The target is a secondary thiamine-phosphate synthase enzyme from Sphaerobacteraceae. Its site spans a helix, an adjoining loop and neighboring strands, mixing nonpolar and charged side chains.

Target sequence: MIRTTRVVVKIGGGYEMHDLTELVSGAIAESECRAGIVTVFVSHTTAAVTISEYEPGLIADIGPALERIAPAEIRYRHNALNHDDNAHSHLQSSIIGPSLVVPFDGGRLELGTWQRIVLIDGDTHPRDRQVVIQVMGE

Starting binder, an antibody Fv: VH: EVQLVQSGAEVKKPGESLKISCRGSGYTFTSYWIGWVRQMPGKGLEWMGIINPGRGHSRYSPSFQGQVTISADKSINTAYLQWSSLKASDTAMYYCARGLFYVSVDPDYRPYWGQGTLVTVSS VL: DIQMTQSPSSLSASVGDRVTITCRASQSISSFVNWYQQKPGKTPKLLIYAADDLESGVPSRFSGSGSGTDFTLTISSLQPEDFATYYCQQGYGFLYTSFGQGTKVEIK

The two are predicted to dock like this:
């Protein structure tokens, strides 16, 4: 059985992180599948999904860490060619990834105690982010 | 066009049983959960519970657990709300609805409401 | 369960007034809030979904805002047909929903 839910998450950019775990668990419960996999996909080039501890110190650390990889305040050809200011977010999203898959059993995600499914947005403007949650299971 | 059509108004006495219905059309009935909402006279909207009409599984708000039975007959695209013994406090408008449990841009997950069934329970 | 606390419970306003109704969730629910208008004897009508998205056919004088725990419905210039009861509703808790207690908007 495949059940797809499309939700909009409104997020302010600037390395905001949103905990999606309850939404994903809810989609599994709604599907009434007992075991399988769930795909989480953000259908945007400037946002990413990953698994992280959802803890205030780590949330504060993510921006500086991403800045060391693809800083917002340097020259990028993307920005110059497109008159834009968000090349760093495109690169960060490409490096982290726009999707992940979590197995579930007994109707519950196979997450460790400290693991949360998180949306990260390094863009320069507030945006509506479509998140696709697709449950495949029995 | 998605439609939820409910059974007509009921006038009952305390202690009587009642089963009201909600018939879905214009969509695949078994693919969407159906919920029930109570509105007591002059009061707000209260979520009662939901059913997966494809699997027949119901879930209830804690306030309504054990007070009502939610069921469905998928062969006639109909969900039901049932009391075994009505009380005067069951006097209310009852709505069925699809899609109350999602905030989505997809039209298939937007809320659709039945027209309501007025239940009056009095001696 | 996620509780939605709506304020005020009622208000009196004149045609042309700006009206603001607030709703607070007991936990963060991101932007997963709907707003409904209900007139006596009628089914609830969806006005706003996803906190700030206007439903098709709803006049642009209606707007929504907020995220997390605090949400607002605004009517920029109240019209005679807007005298009704308004409800917020959370869509965050899959398979379980809840409504604010309602705000009755009455003519002054």
């Amino acid at each position: 059985m495949i059940r797809t839910t499309r939700v909009v998450v409104k997020i302010g950019g600037g390395y905001e992180m949103h905990d999606l775990t309850e939404l994903v668990s809810g989609a599994i419960a709604e599907s009434e599948c007992r075991a399988g996999i769930v795909t989480v996909f953000v259908s945007h080039t400037t946002a990413a999904v990953t698994i992280s501890e959802y803890e205030p110190g780590l949330i504060a650390d993510i921006g500086p860490a991403l800045e060391r990889i693809a800083p917002a305040e340097i020259r990028y050809r993307h920005n110059a060619l497109n008159h834009d200011d968000n090349a760093h977010s495109h690169l960060q999203s490409s490096i982290i990834g726009p999707s992940l898959v979590v197995p579930f059993d007994g109707g519950r995600l196979e997450l460790g105690t400290w693991q949360r499914i998180v949306l990260i947005d390094g863009d320069t403007h507030p945006r509506d982010r479509q998140v696709v949650i697709q449950v495949m299971g029995e | 066009e998605v439609q939820l059509v409910q059974s007509g108004a009921e006038v009952k006495k305390p202690g009587e049983s009642l089963k009201i219905s909600c018939r879905g059309s214009g969509y695949t009935f078994t693919s969407y959960w159906i919920g029930w909402v109570r509105q007591m006279p002059g009061k707000g909207l209260e979520w009662m519970g939901i059913i997966n009409p494809g699997r027949g599984h119901s879930r209830y708000s804690p306030s309504f657990q054990g007070q009502v039975t939610i069921s469905a007959d998928k062969s006639i695209n109909t969900a039901y709300l049932q009391w075994s013994s009505l009380k005067a406090s069951d006097t209310a408008m009852y709505y069925c609805a699809r899609g109350l449990f999602y905030v989505s841009v997809d039209p298939d997950y937007r809320p659709y409401w039945g027209q309501g069934t007025l239940v009056t329970v009095s001696s | 369960d996620i509780q939605m606390t709506q304020s005020p419970s009622s208000l009196s306003a004149s045609v042309g007034d700006r009206v603001t109704i607030t709703c607070r969730a007991s936990q963060s629910i991101s932007s997963f809030v709907n707003w409904y208008q209900q007139k006596p004897g009628k089914t609830p009508k969806l006005l706003i979904y996803a906190a700030d998205d206007l439903e098709s056919g709803v006049p642009s004088r209606f707007s929504g805002s907020g995220s997390g725990t605090d949400f607002t419905l605004t009517i920029s210039s109240l019209q005679p047909e807007d005298f009704a009861t308004y409800y917020c509703q959370q869509g965050y808790g899959f398979l379980y929903t809840s409504f604010g207690q309602g705000t009755k908007v009455e003519i002054k």

Binder residues carry H: for the heavy chain or L: for the light chain, and target residues have no prefix. Numbering runs sequentially along each chain. Every structure and every effect on binding described here is computed rather than measured.

What happens when H:tyrosine 109 to threonine is paired with L:phenylalanine 32 to arginine?

H:Tyr109 in CDR-H3 hydrogen-bonds to the Thr4 backbone, and L:Phe32 in CDR-L1 rests against Val7 and Leu23. The candidate is predicted to bind far more weakly than the start. It cannot be placed reliably on the target. A charge on that nonpolar patch may be costly, but neither mutation is tested alone.

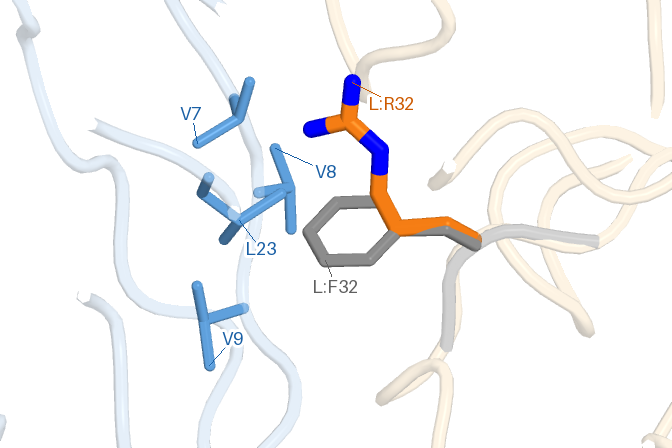
L:phenylalanine 32 to arginine, overlaid on the earlier pose near Val7 and Leu23, with the old side chain gray, the new one orange and target residues blue. In every panel, a dashed line is a polar contact in that particular model; the text follows the consensus of the predictions, so the two can differ.

How about H:arginine 55 to tyrosine with H:tyrosine 109 to tryptophan?

H:Arg55 in CDR-H2 lies against Glu32, while H:Tyr109 bonds to Thr4. This pair ranks lower than the start. H:Tyr55 still meets Glu32, and H:Trp109 trades the backbone bond for contact with Arg3 and Glu30. Losing a positive charge beside Glu32 may contribute.

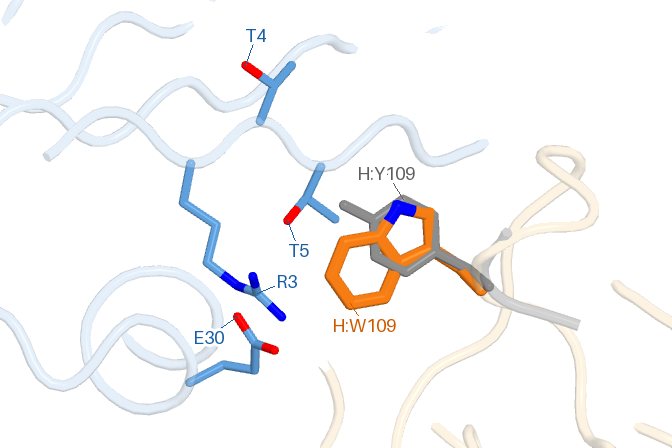
H:tyrosine 109 to tryptophan, with Arg3, Thr4 and Glu30.

What comes of H:serine 104 to tyrosine plus L:serine 31 to tryptophan?

H:Ser104 in CDR-H3 hydrogen-bonds to the Arg6 backbone, and L:Ser31 in CDR-L1 touches Lys10. Predicted binding is greatly reduced. No dependable pose emerges, perhaps because large rings do not fit where the serines approach the strand.

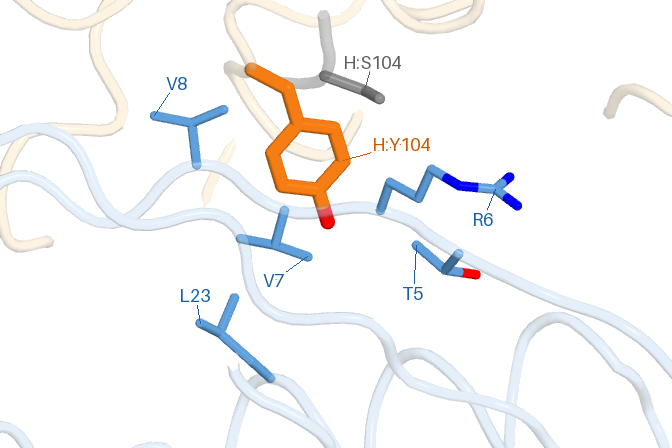
H:serine 104 to tyrosine, with Arg6, Val7 and Val8.

How do H:valine 103 to leucine and L:serine 30 to phenylalanine fare?

H:Val103 in CDR-H3 grazes Val7 and Val8, as L:Ser30 in CDR-L1 does Val9 and His18. The calculation strongly disfavors the pair. Its placement is uncertain, so contacts cannot explain the result, though either larger side chain might crowd the site.

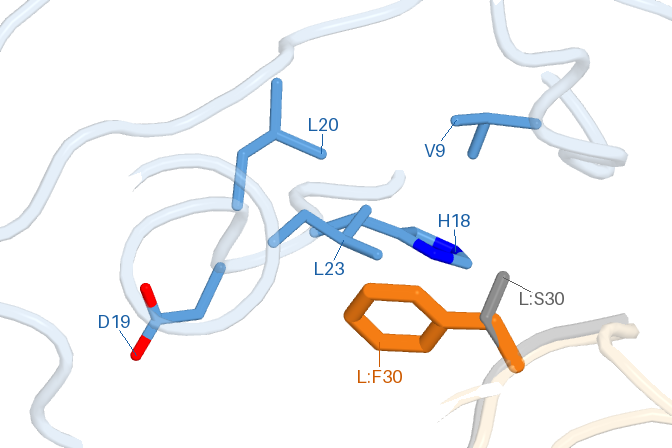
L:serine 30 to phenylalanine, with Val9, His18 and Leu20.

What if H:tyrosine 109 to isoleucine joins L:leucine 95 to arginine?

H:Tyr109 bonds to Thr4, and L:Leu95 in CDR-L3 sits on the helix at Ala29 and Glu30. The candidate is expected to be a much weaker binder, leaving the start as the best design so far. The modelled complex is unreliable. Arginine may suit this helix contact poorly despite the nearby glutamate, but its share is unknown.

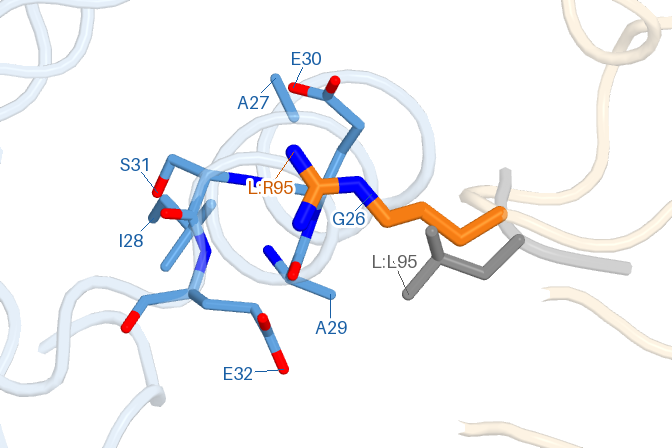
L:leucine 95 to arginine, overlaid on the earlier pose near Ala29 and Glu30.

What follows from H:tyrosine 102 to arginine with L:aspartate 53 to glutamate?

H:Tyr102 in CDR-H3 touches and hydrogen-bonds to Glu30. L:Asp53 in CDR-L2 forms a salt bridge with Lys10, near the like-charged Asp128. Predicted binding is reduced. H:Arg102 gains a salt bridge with Glu30 and a hydrogen bond to Thr5, while L:Glu53 keeps both charged neighbors. These plausible contacts do not explain the drop.

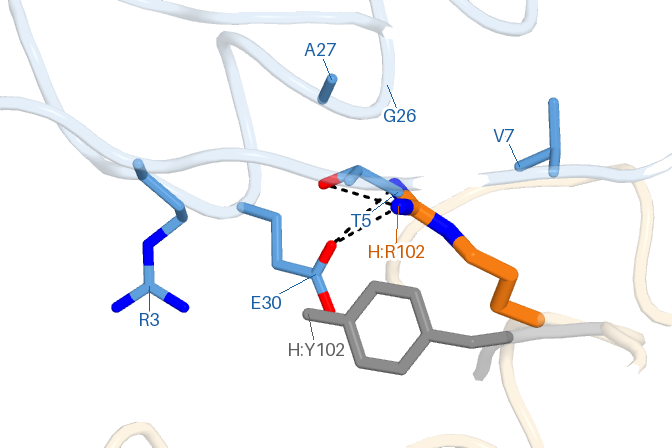
H:tyrosine 102 to arginine, with Thr5 and Glu30.

What does L:serine 30 to isoleucine do alone?

The serine only brushes Val9 and His18. This candidate is predicted to bind far more tightly and becomes the best design so far. L:Ile30 settles against both residues, suggesting that a branched nonpolar side chain fills space the serine leaves open. Elsewhere, L:Gln27 gains a hydrogen bond to Glu22, and H:Ser31 loses its backbone bond to Arg3.

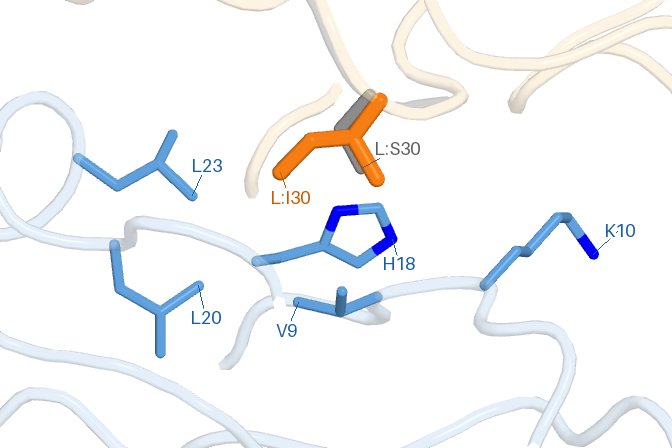
L:serine 30 to isoleucine, with Val9 and His18.

On that background, what about H:tryptophan 33 to phenylalanine and L:leucine 95 to methionine?

H:Trp33 in CDR-H1 covers Glu30 and Glu32, and L:Leu95 covers Ala29 and Glu30. The pair ranks far lower. H:Phe33 reaches only Glu30, L:Met95 reaches only Ala29, and the L:Gln27 bond disappears. Thinner coverage of the helix end is a likely cause.

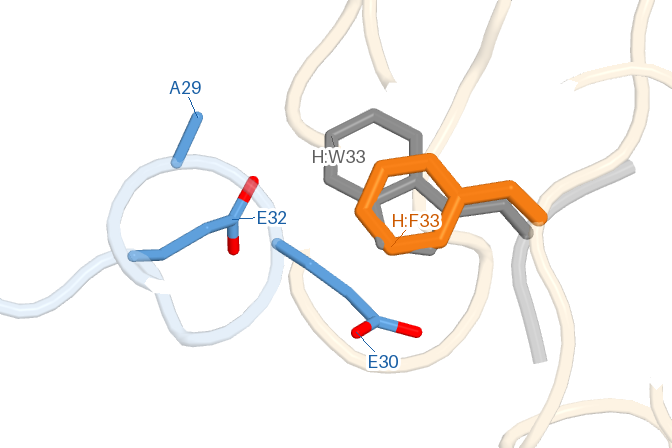
H:tryptophan 33 to phenylalanine, with Glu30 and Glu32.

How does H:phenylalanine 101 to histidine combine with H:valine 103 to proline?

Within CDR-H3, H:Phe101 has no consistent target contact, and H:Val103 skims Val7. Predicted binding is improved, and both mutations are carried forward. H:Pro103 now rests on Val7, and H:Tyr102 gains a hydrogen bond to Thr5. Proline may steady the loop in a useful shape, although H:His101, still without a steady contact, could help indirectly.

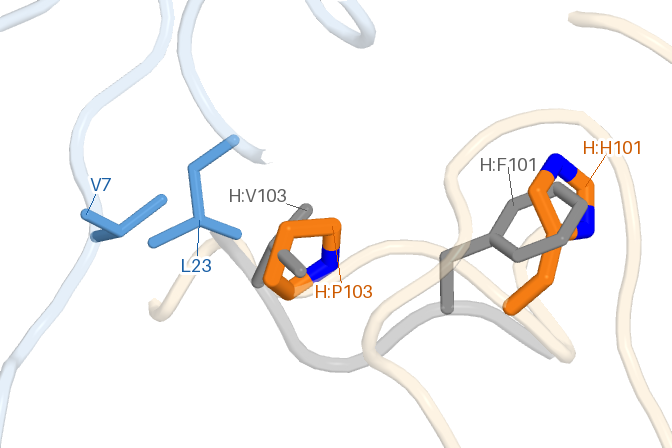
H:valine 103 to proline and H:phenylalanine 101 to histidine, with Val7 and Leu23.

What is the effect of L:isoleucine 30 to lysine?

In the best design so far, L:Ile30 lies against His18. The mutation is disfavored by the calculation. L:Lys30 instead hydrogen-bonds to the Asp19 backbone, while H:Ser31 regains its Arg3 bond and H:Tyr102 loses its Thr5 bond. Nonpolar packing seems worth more here than the new polar contact.

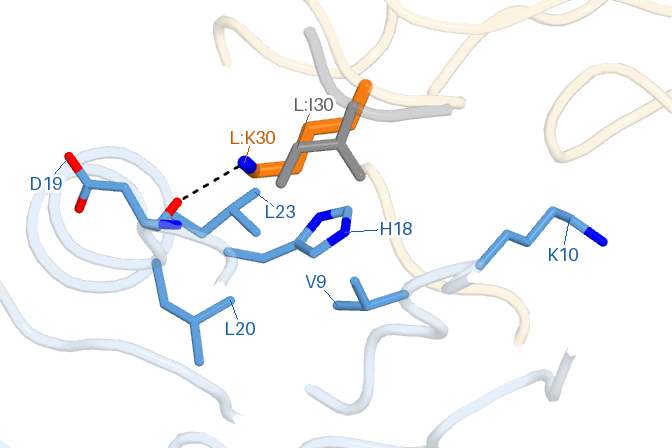
L:isoleucine 30 to lysine, with His18 and Asp19.

And H:proline 103 to leucine together with L:isoleucine 30 to leucine?

The proline contacts Val7, and the isoleucine contacts His18. This candidate is expected to be a weaker binder. L:Leu30 keeps His18, but H:Leu103 hardly reaches Val7. That points toward the loss of proline, without ruling out a shape preference at L:30.

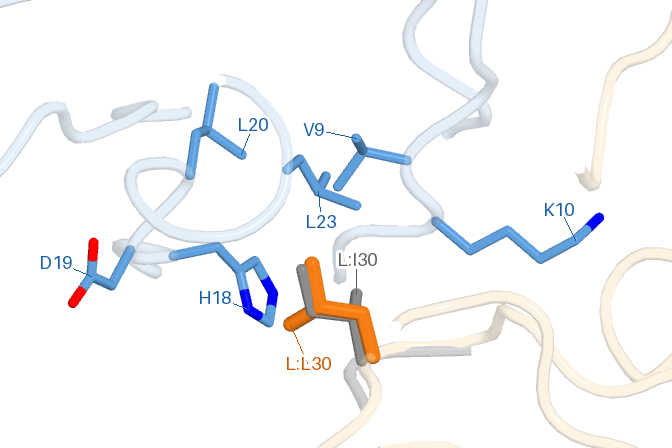
L:isoleucine 30 to leucine, with Val9 and His18.

Where do H:valine 105 to isoleucine and L:alanine 50 to glutamine lead?

H:Val105 in CDR-H3 rests on Val8, and L:Ala50 in CDR-L2 just grazes Lys10. The pair ranks higher and becomes the best design so far. H:Ile105 has no lasting contact, but L:Gln50 hydrogen-bonds to the Val8 backbone. H:Ser104 moves its backbone bond from Arg6 to Val8 and meets Val7, while H:Tyr102 loses its Thr5 bond. Better bonding along the strand may explain the gain, though neither mutation is isolated.

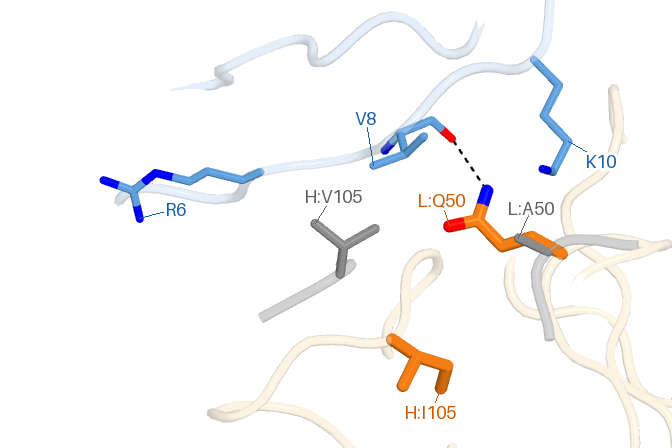
L:alanine 50 to glutamine and H:valine 105 to isoleucine, with Arg6, Val8 and Lys10.

What happens with H:tyrosine 109 to methionine?

H:Tyr109 now hydrogen-bonds to Arg3. Predicted binding is essentially unchanged, and the tyrosine stays. H:Met109 makes no regular contact, and H:Pro103 loses its packing against Val7. The tyrosine's bond appears dispensable here, which cautions against blaming this position alone for the earlier paired results.

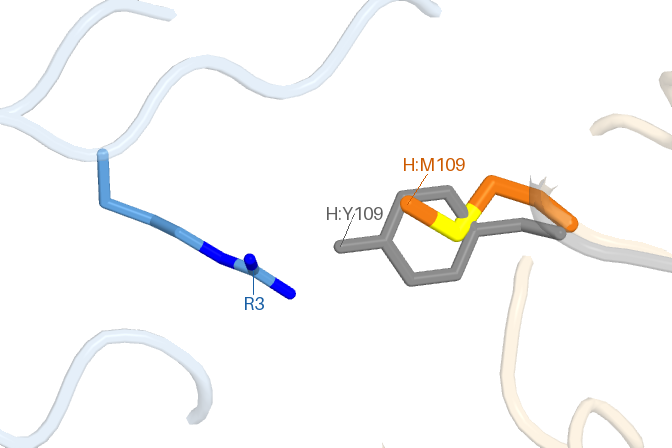
H:tyrosine 109 to methionine, with Arg3.

How does L:aspartate 52 to glutamate compare?

L:Asp52 in CDR-L2 lies against Lys10 and forms a salt bridge with it. The candidate ranks about the same and is not adopted. L:Glu52 preserves both interactions, although H:Ser104 loses contact with Val7. The charge probably matters more than side-chain length.

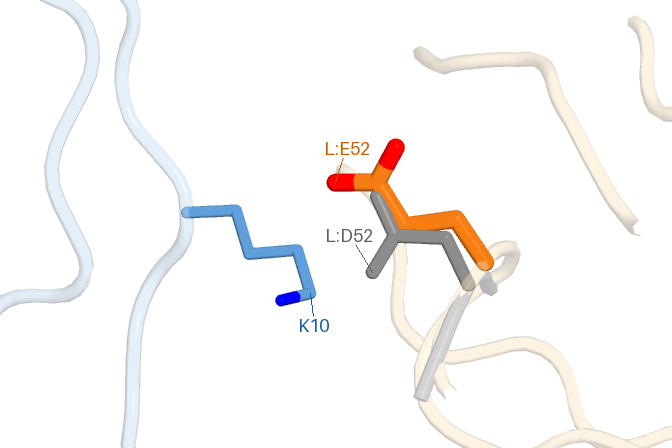
L:aspartate 52 to glutamate, with Lys10.

What about H:asparagine 52 to isoleucine with L:glutamine 50 to leucine?

H:Asn52 in CDR-H2 touches and hydrogen-bonds to Glu32, and L:Gln50 bonds to the Val8 backbone. This candidate is predicted to bind more weakly. Both replacements touch the same partners but lose the hydrogen bonds. H:Ser104 also loses its Val7 and Val8 interactions, and L:Phe32 loses contact with Val9. Packing alone seems an inadequate substitute at one or both positions.

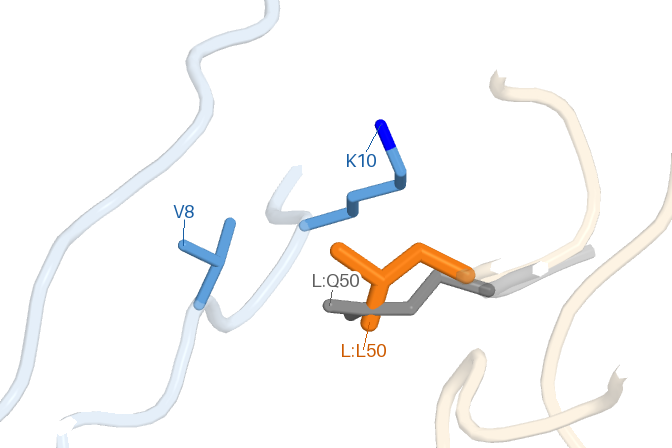
L:glutamine 50 to leucine, with Val8 and Lys10.

Which design ranks highest overall?

It combines L:serine 30 to isoleucine, H:phenylalanine 101 to histidine, H:valine 103 to proline, H:valine 105 to isoleucine and L:alanine 50 to glutamine. It is predicted to bind far more tightly than the start, with a confidently modelled interface.

Final sequence: VH: EVQLVQSGAEVKKPGESLKISCRGSGYTFTSYWIGWVRQMPGKGLEWMGIINPGRGHSRYSPSFQGQVTISADKSINTAYLQWSSLKASDTAMYYCARGLHYPSIDPDYRPYWGQGTLVTVSS VL: DIQMTQSPSSLSASVGDRVTITCRASQSIISFVNWYQQKPGKTPKLLIYQADDLESGVPSRFSGSGSGTDFTLTISSLQPEDFATYYCQQGYGFLYTSFGQGTKVEIK

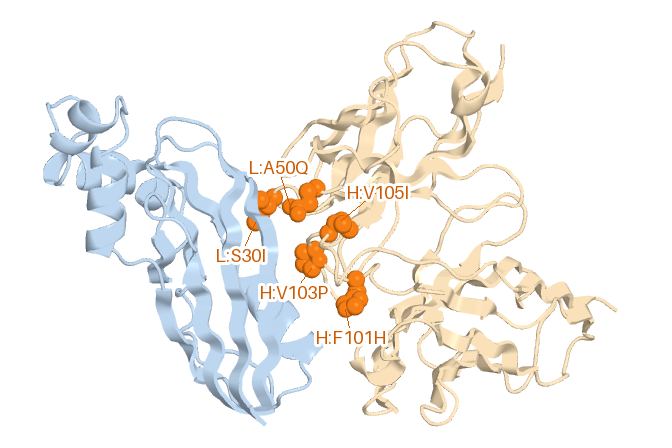
The whole final complex, with the target pale blue, the binder pale orange and side chains that differ from the start as orange spheres.

What does this target want from a binder?

The predictions favor well-fitted nonpolar contacts across the strands and helix. The clearest gain is isoleucine at L:30, beside His18. H:Pro103 and L:Phe32 cover Val7 and Leu23, while L:Tyr92, L:Phe94, L:Leu95 and H:Trp33 follow the helix from Glu22 to Glu30.

Around that core, they favor hydrogen-bonding side chains: L:Gln50 and the small H:Ser104 for the Val8 backbone, and H:Asn52, alongside H:Arg55 and H:His57, for Glu32. Lys10 pairs with acidic residues, and either aspartate or glutamate serves at L:52.

The predictions disfavor lysine at L:30. On the less certain evidence of paired mutations, they also argue against leucine at H:103, bulky rings at H:104 and L:31, arginine at L:32 or L:95, a smaller ring at H:33, and nonpolar replacements at H:52 and L:50.